User: A binder for this target, a DNA-binding ferritin-like protein of the Dps family from Bacilli (perhaps one domain of it), faces a mixed surface. Oily side chains on its helices want to be covered by other oily groups, but acidic residues surround them, with a few basic ones nearby. A good binder must bury grease and match charge at once. The starting binder is a nanobody, and both chains are numbered sequentially from their first residue.
Target sequence: MENKRSLLDCMLGLEEKKVWKAMEARAKELPESYYEDYKALQKYLWISGTGEWEQSKLIFNGLLDLLEELAAEGRQLTDVTGPDVAAFCDELAENKDWRDKYRQKLNKSVKLEEI
Starting nanobody: QVQLVESGGGLVQAGGSLRLSCAVSGRDFSKNAMGWFRQAPGKEREFVATISSGGVGTLYADSVKGRFTISRDTAKNMVFLQMNSLKIEDTALYYCAVSRESFIFRFRSERSYAYWGQGTQVTVSS

Folding the sequences together gives this model.
């Protein structure tokens, strides 16, 4: 199996690209001003965020959910965030609860080996 | 375990004000959204307001926007609903709720919330 490690490395990169492209495709279905909001939020969170892919997936999909609902209702992003949109983003980036699933998985793996 | 206790309901005349409180215990929900729903007799439970984990984001049902204000005290694990200019149609059982996951952005959907209080009655009379 000559490509064992190389295949895994490629699949990890391919998986991330596929998810990112799906989020971009979803974003492009938004009305123009909401798409521009999404891109601004995405850029800010990339620069100021933790850089963790699992967190980024949760945040960006969640922002798409929010923007889709706002567009359907004719509401603006600032109706939710107030004037300090960056503070809203900082609140999202500081949330580490996305790790709970992985923390539980680690704890179970150690306990199972002790049984 | 997780317990949500609403208070502050009661009878009030139309045009009056009430302040609802909800104390949440049993777990740290500082990273979760919190909200208020209400159910009038013979109607489906409906979204009223939600507040993000840090208190920066808020969203209101159109029927209450401008009259109701949601707030929270993250340190005390509490959420509040200030209800002004009350109308007879605001009469309902008001439920406090906490989001299922910390990254919930479909705030209007009941399915986004996993923990619910027993409700506090608000009755608005003419």
């Amino acid at each position: 199996m000559e490509n064992k490690r190389s295949l895994l490395d490629c699949m990890l990169g391919l998986e991330e690209k596929k998810v990112w492209k799906a989020m971009e495709a979803r974003a492009k279905e938004l009305p123009e001003s909401y798409y521009e909001d999404y891109k601004a939020l995405q850029k800010y969170l990339w620069i100021s965020g933790t850089g963790e892919w699992e967190q980024s997936k949760l945040i960006f999909n969640g922002l798409l959910d929010l923007l889709e609902e706002l567009a359907a209702e004719g509401r603006q992003l600032t109706d939710v965030t107030g004037p300090d949109v960056a503070a809203f983003c900082d609140e999202l980036a500081e949330n580490k609860d996305w790790r709970d699933k992985y923390r539980q998985k680690l704890n179970k793996s150690v306990k199972l080996e002790e049984i | 375990q997780v317990q949500l206790v609403e208070s502050g309901g009661g009878l009030v005349q139309a045009g009056g004000s009430l302040r609802l409180s909800c104390a949440v215990s049993g777990r740290d929900f500082s990273k979760n959204a919190m909200g208020w729903f209400r159910q009038a007799p013979g109607k489906e439970r409906e979204f009223v307001a939600t507040i993000s984990s840090g208190g920066v984001g808020t969203l209101y049902a159109d029927s209450v926007k401008g009259r109701f204000t949601i707030s929270r005290d993250t340190a005390k694990n509490m959420v509040f609903l200030q209800m002004n200019s009350l109308k007879i149609e605001d009469t309902a059982l008001y439920y406090c709720a906490v989001s299922r996951e910390s990254f919930i952005f479909r705030f209007r959907s009941e399915r986004s919330y996993a923990y619910w209080g027993q409700g506090t009655q608000v009755t608005v009379s003419s």
How far can the answers be trusted?

Expert: They are predictions. The structures and the rankings are both computed, with no experiment behind them, so whether any of these designs really binds is unknown. Each trial changes the template, meaning the best design so far, which at first is the starting nanobody.

User: Trial 1 is I104S. Ile104 sits in CDR3 of the binder and has no steady contact with the target. Is the I104S variant going to bind the target worse?

Expert: No, better, according to the prediction, so I104S joins the template. Ser104 makes no steady contact either, but the binder's Phe107 now packs against the target's Leu66. A polar serine may simply suit a position that buries nothing against the target; the contacts don't settle it.

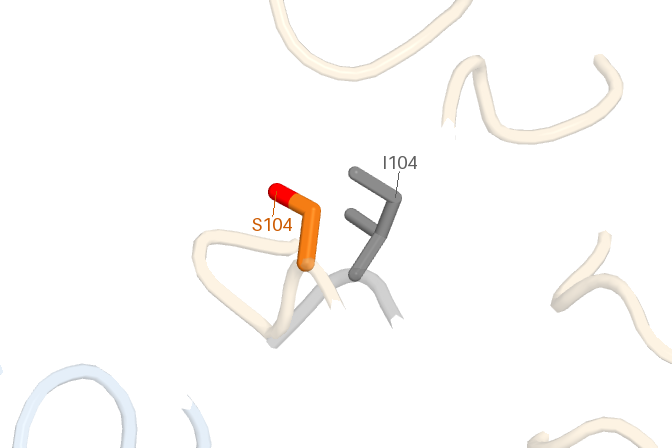
I104S in close-up, with the old side chain in gray and the new one in orange; no target residue, which would be blue, is close enough to be drawn. Throughout, dashed lines are the polar contacts of just the one model drawn; the text goes by what most predictions agree on, which may be fewer bonds.

User: Trial 2 is S52R. Ser52, in CDR2, hydrogen-bonds to the target's Glu91. How does S52R change affinity for the target?

Expert: It probably lowers it, and by a lot, so the template stays as it was. The model finds no placement of this variant that it trusts, which leaves no new contacts to interpret. Arginine's positive charge should suit Glu91, so the likelier problem is its size where a small serine fitted.

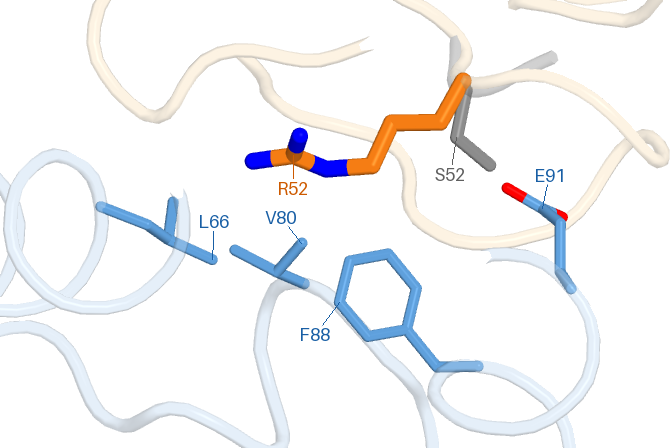
S52R laid onto the earlier design's pose, with the target's Leu66, Val80, Phe88 and Glu91.

User: Trial 3 is G54N, also in CDR2. Gly54 has no side chain, and its backbone hydrogen-bonds to Glu91 of the target. Is the binding of the binder to the target lower or higher after G54N?

Expert: Lower, by a wide margin in the prediction, and the substitution is dropped. Again the modelled complex is too uncertain to read contacts from. Asparagine adds a polar side chain where there was none, but the contacts don't show why that should cost so much.

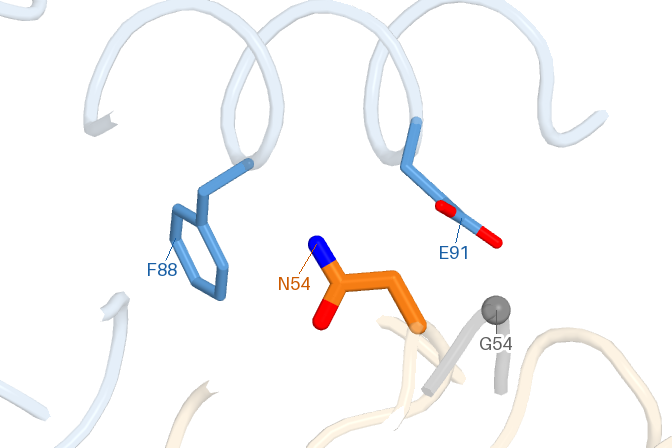
G54N in close-up, with the target's Phe88 and Glu91.

User: Trial 4 is F103Y. Phe103, in CDR3, packs against the target's Leu58, Ile59 and Asn95. How would adding a hydroxyl to that ring change the interaction with the target?

Expert: It would weaken it severely, the prediction says, so Phe103 stays. Tyr103 keeps those contacts, also packs on Trp98 and gains a hydrogen bond to the backbone of Asn95. Meanwhile the binder's Lys31 loses its own backbone hydrogen bond to Asn95. A plausible reason is that the polar hydroxyl is unwelcome in a largely oily pocket, even with a new hydrogen bond.

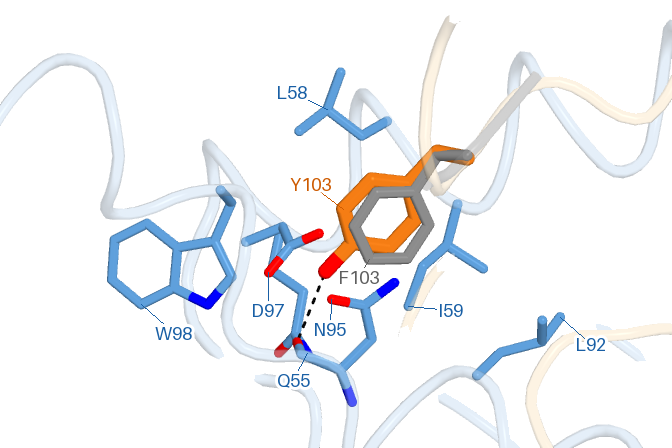
F103Y in close-up, with the target's Leu58, Ile59, Asn95 and Trp98 among the residues drawn.

User: Trial 5 is G54L+F107G. Gly54 holds Glu91 through its backbone, and Phe107, in CDR3, packs on the target's Leu66. Is the G54L+F107G variant going to bind the target worse?

Expert: Yes, worse by prediction, though less drastically than G54N, and the template is unchanged. Leu54 keeps the backbone hydrogen bond and packs on Glu91, so a larger side chain here need not ruin the pose. Gly107 touches nothing steadily. Lys31 no longer packs on Asn95, and Val56 loses its backbone hydrogen bond to Glu91. Losing the oily Phe107 contact may contribute, but the pair was tested together, so neither substitution can be blamed alone.

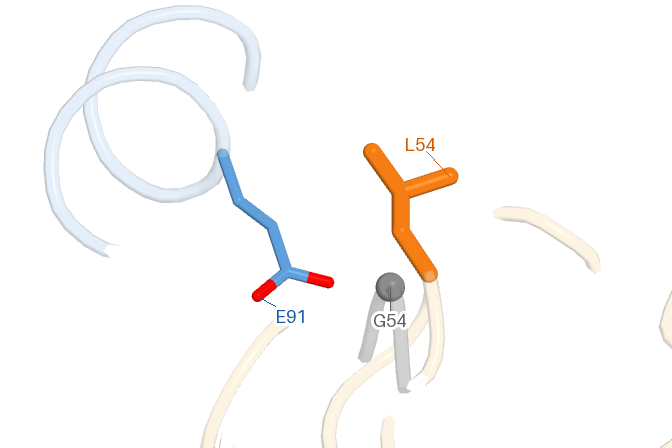
G54L in close-up, with the target's Glu91.

User: Trial 6 is G55N. Gly55, the next residue in CDR2, also hydrogen-bonds to Glu91 through its backbone. How does G55N change affinity for the target?

Expert: It probably lowers it greatly, so Gly55 is kept. No dependable pose comes out of the model, and so no new contacts. The added side chain may not fit where glycine lies close to the target, though that can't be confirmed without a pose.

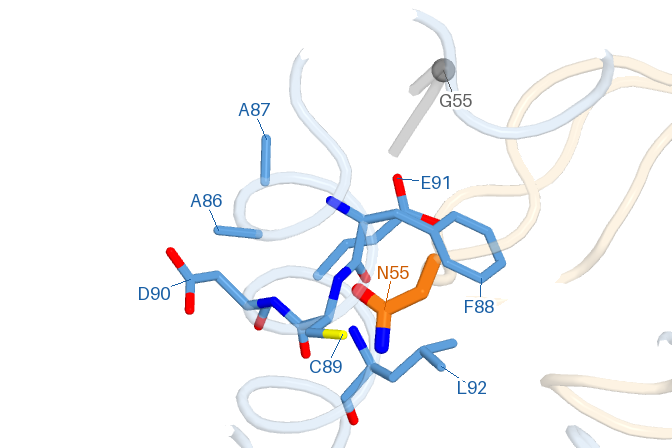
G55N laid onto the earlier design's pose, with the target's Phe88, Glu91 and Leu92 among the residues drawn.

User: Trial 7 is F105L. Phe105, in CDR3, packs on the target's Gly62, Leu63 and Leu92. Is the binding of the binder to the target lower or higher after F105L?

Expert: Higher, the prediction says, and F105L is carried forward alongside I104S. Leu105 keeps all three contacts and adds Leu66 and Phe88. Elsewhere, Ser102 gains a hydrogen bond to Asn95, and the backbones of Phe107 and Arg108 each gain one to Glu69, while Lys31 loses its backbone bond to Asn95. Leucine is still oily but smaller than phenylalanine, and it probably fits better among these residues.

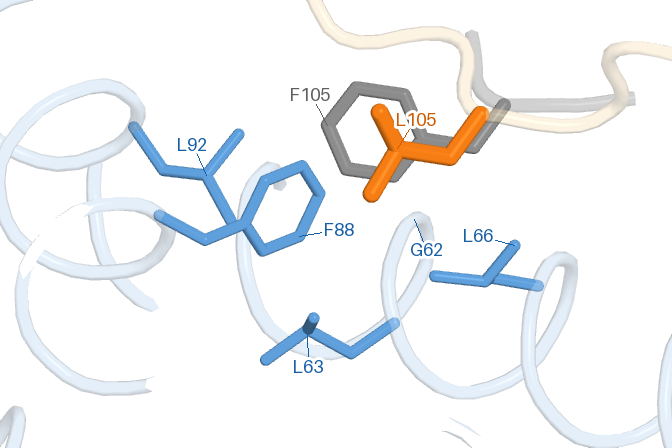
F105L in close-up, with the target's Gly62, Leu63, Leu66, Phe88 and Leu92.

User: Trial 8 is R106L. Arg106, in CDR3, forms salt bridges with the target's Asp65 and Glu68 and packs on Asp65, although the target's Arg26 is close by. How would R106L change the interaction with the target?

Expert: It would weaken it badly, as modelled, and Arg106 remains. Leu106 packs only on Val80. Also gone are Ser102's hydrogen bond to Asn95, Leu105's contact with Phe88 and Phe107's with Leu66. The likely reason is charge: leucine cannot pair with the two acids.

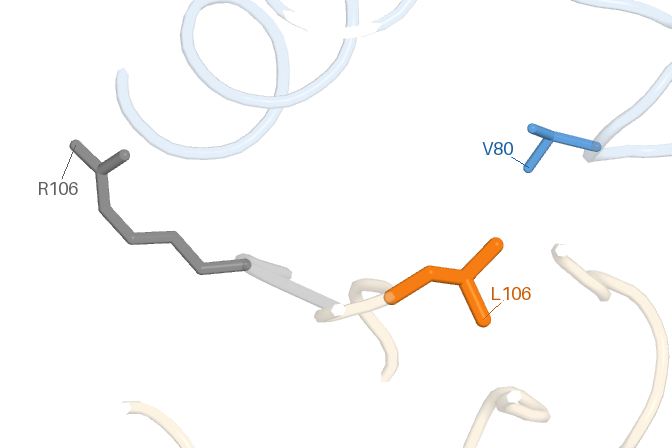
R106L in close-up, with the old binder laid onto the new pose and the target's Val80 drawn.

User: Trial 9 is S53G+F107L. Ser53, in CDR2, makes only marginal contact with Glu91. Phe107 packs on Leu66 and bonds to Glu69 through its backbone. Is the S53G+F107L variant going to bind the target worse?

Expert: Yes, the prediction is worse, and neither substitution is kept. Gly53 gains a backbone hydrogen bond to Glu91, but Leu107 has no steady contact, and Arg106 loses its salt bridge with Glu68. The smaller, non-aromatic leucine may not reach what Phe107 reached. Since the two changes came together, that remains a suspicion.

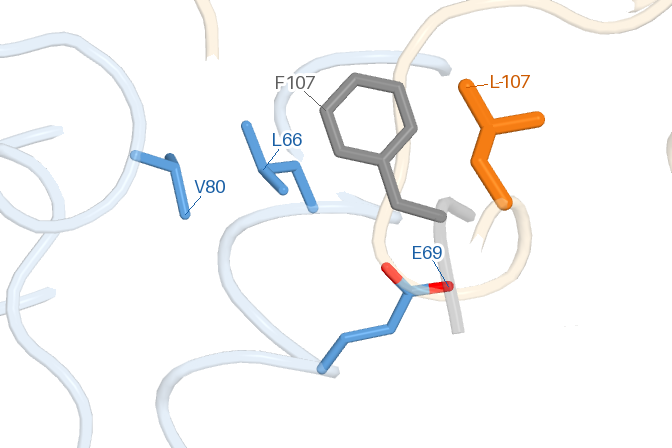
F107L in close-up, with the target's Leu66, Glu69 and Val80.

User: Trial 10 is R106E. It returns to Arg106 and its salt bridges with Asp65 and Glu68, this time reversing the charge. How does R106E change affinity for the target?

Expert: It probably lowers it, again by a large amount, so the template keeps its arginine. Glu106 still packs on Asp65, but now as one negative charge beside another, and both salt bridges are gone. Repulsion between like charges is the natural inference.

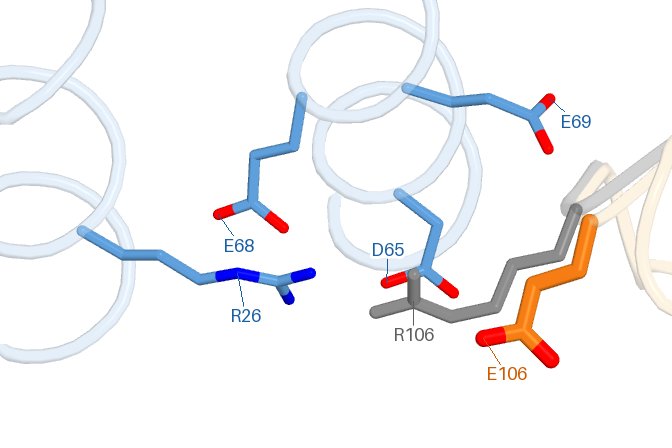
R106E in close-up, with the target's Arg26, Asp65, Glu68 and Glu69.

User: Trial 11 is N32R+S112N. Asn32 is in CDR1 and Ser112 in CDR3, and neither has a steady contact with the target. Is the binding of the binder to the target lower or higher after N32R+S112N?

Expert: Higher, by prediction, and both substitutions enter the template with I104S and F105L. Arg32 forms a salt bridge with the target's Asp97, while Asn112 still touches nothing steadily. Lys31 regains its backbone hydrogen bond to Asn95, Ser102 trades its bond to Asn95 for one to the backbone of Trp98, and Phe103 adds Leu92. Leu105 loses Phe88. The new pairing of opposite charges is a reasonable explanation, but the two substitutions were never separated.

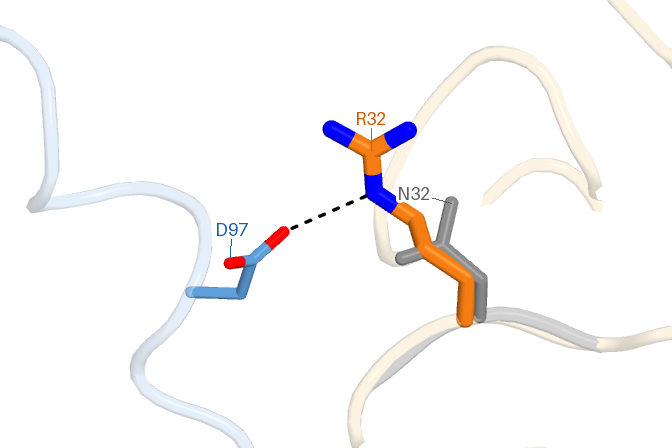
N32R in close-up, with the target's Asp97.

User: Trial 12 is G57L. Gly57, in CDR2, lies beside the target's Val80, Phe88 and Glu91 with only slight contact. How would G57L change the interaction with the target?

Expert: It would weaken it drastically, the model suggests, and glycine stays. The variant has no reliable pose, so its contacts are unknown. Leucine is oily enough for Val80 and Phe88, which makes its bulk the likelier trouble.

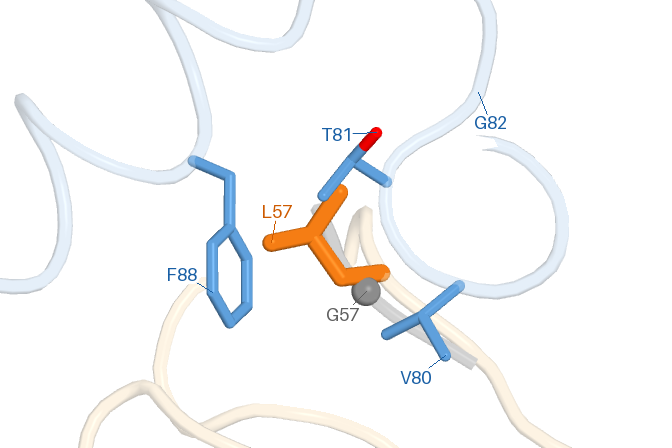
G57L laid onto the earlier design's pose, with the target's Val80, Thr81, Gly82 and Phe88.

User: Trial 13 is L59D. Leu59, in CDR2, packs on the target's Arg75 and Val80. Is the L59D variant going to bind the target worse?

Expert: No, about equally, as far as the prediction can tell, and the template is left alone. Asp59 forms a salt bridge with Arg75 and still packs on Val80, but it sits near the like-charged Glu69. Tyr60 loses its backbone hydrogen bond to Arg75, and Asp62 loses its salt bridge there. The new charge pairing seems to replace an old one rather than add to it.

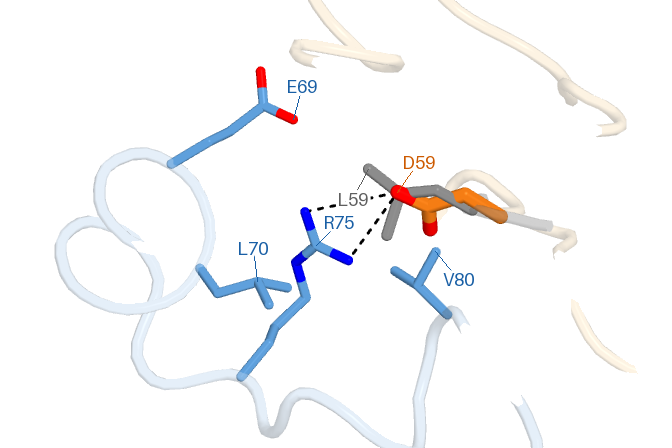
L59D in close-up, with the target's Glu69, Leu70, Arg75 and Val80.

User: Trial 14 is R108S. Arg108, in CDR3, has a salt bridge with the target's Glu73, packs on Glu69 and Glu73, and bonds to Glu69 through its backbone. The target's Arg75 is near. How does R108S change affinity for the target?

Expert: It probably leaves it unchanged, so the template stands. Ser108 keeps the backbone bond and adds side-chain hydrogen bonds to Glu69 and Glu73, while Ser53 loses its hydrogen bond to Glu91. Serine's polar contacts may make up for the lost salt bridge, and losing arginine also removes a like charge near Arg75.

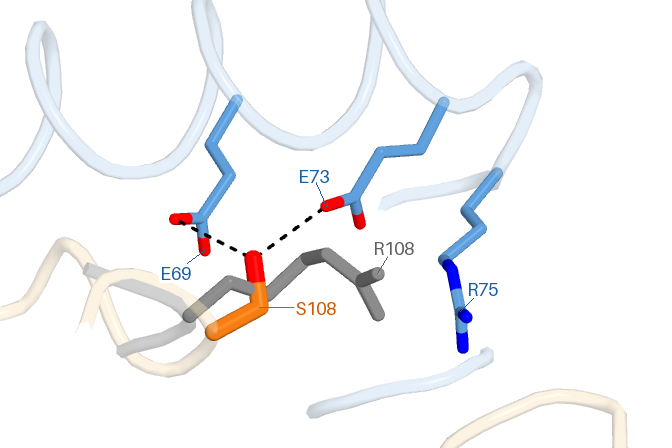
R108S in close-up, with the target's Glu69, Glu73 and Arg75.

User: Trial 15 is F103L. In the current template, Phe103 packs on the target's Gln55, Leu58, Ile59, Leu92, Asn95 and Trp98. Is the binding of the binder to the target lower or higher after F103L?

Expert: Lower, by prediction, though not as sharply as with tyrosine, and Phe103 is retained. Leu103 loses Gln55 and Trp98. Hydrogen bonds from Ser53 to Glu91 and from Ser102 to Asp97 also go, as does Arg106's salt bridge with Glu68. Leucine is oily but smaller and not aromatic, so it probably fills this pocket less well.

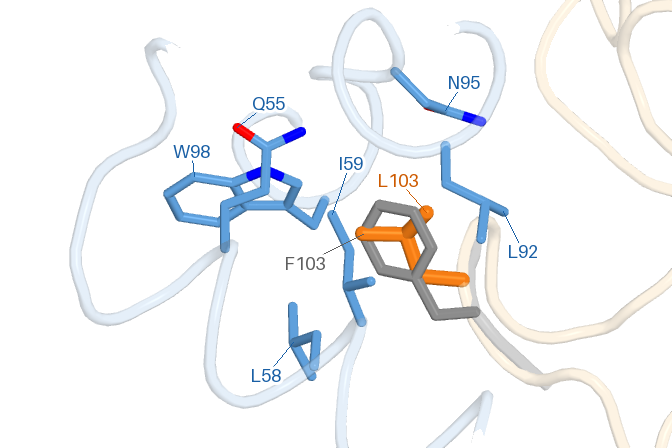
F103L in close-up, with the target's Gln55, Leu58, Ile59, Leu92, Asn95 and Trp98.

User: Trial 16 is R108Y. It revisits Arg108, with its Glu73 salt bridge and its contacts to Glu69, and puts an aromatic ring there. How would R108Y change the interaction with the target?

Expert: It likely wouldn't change it, on this prediction, and the template is not updated. Tyr108 keeps the backbone bond to Glu69 and packs on Glu69 and Glu73 without the salt bridge. Leu59 loses Arg75, and Ser102 its bond to the backbone of Trp98. As with serine, the retained contacts appear to be enough.

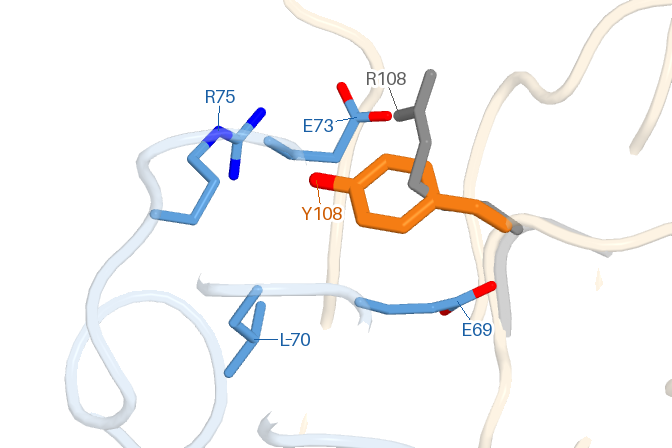
R108Y in close-up, with the target's Glu69, Leu70, Glu73 and Arg75.

User: Trial 17 is S53K. In the template, Ser53 now hydrogen-bonds to Glu91. Is the S53K variant going to bind the target worse?

Expert: Yes, worse, the prediction says, and Ser53 stays. Lys53 hydrogen-bonds to the backbone of Glu91 and packs on Glu91 and Leu92. However, Lys31 loses its contacts with Asn95, and Arg32 loses its salt bridge with Asp97. The longer side chain's local gains probably don't repay those losses in CDR1.

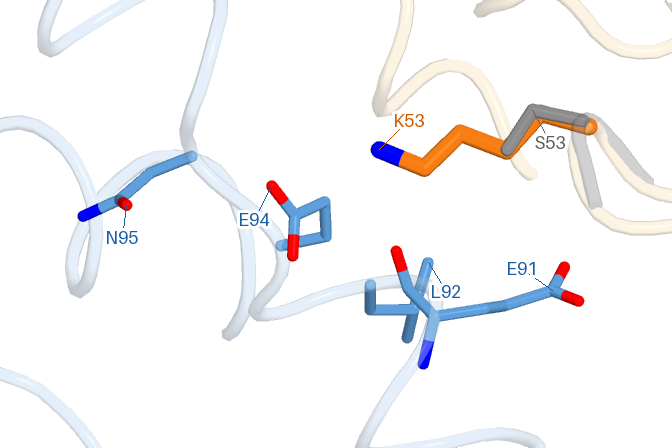
S53K in close-up, with the target's Glu91, Leu92, Glu94 and Asn95.

User: Which design is best overall?

Expert: The template as it stood after trial 11, carrying I104S+F105L+N32R+S112N. It is predicted to be far better than the starting nanobody, with a confidently modelled interface.
Best design: QVQLVESGGGLVQAGGSLRLSCAVSGRDFSKRAMGWFRQAPGKEREFVATISSGGVGTLYADSVKGRFTISRDTAKNMVFLQMNSLKIEDTALYYCAVSRESFSLRFRSERNYAYWGQGTQVTVSS

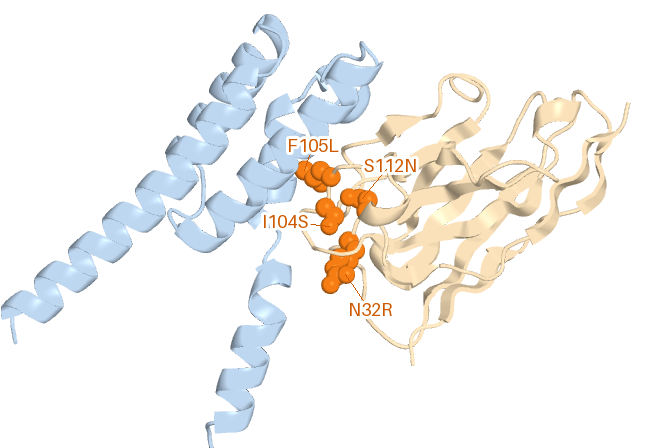
The whole final complex, with the target in pale blue, the binder in pale orange and the side chains that differ from the start as orange spheres.

User: So what does this target want from a binder?

Expert: The predictions favor an oily CDR3 core flanked by well-placed charge. Position 103 wants phenylalanine, set among Leu58, Ile59, Leu92 and Trp98 of the target; both tyrosine and leucine do worse. Position 105 prefers leucine to phenylalanine. Phenylalanine at 107 looks useful against Leu66, but it was only ever changed alongside another residue.

Position 106 needs a positive charge for Asp65 and Glu68, since neutral leucine and negative glutamate both fail badly. Arginine at 32 probably helps by pairing with Asp97, though it arrived together with S112N.

The CDR2 stretch facing Glu91 is best kept small: serine at 52 and 53, glycine at 54, 55 and 57. Arginine at 52, asparagine at 54 or 55, and leucine at 57 are all predicted to be very costly. Leucine at 54 kept its pose, but in a pair that still ranked worse. A positive charge near Glu91 is no remedy by itself, as S52R and S53K show.

Positions 59 and 108 are more forgiving: aspartate at 59, and serine or tyrosine at 108, leave the prediction about level. At 104, which has no steady contact, serine is favored over isoleucine.

Above all, avoid a polar group in the Phe103 pocket, negative charge beside Asp65, and bulk in the tight part of CDR2.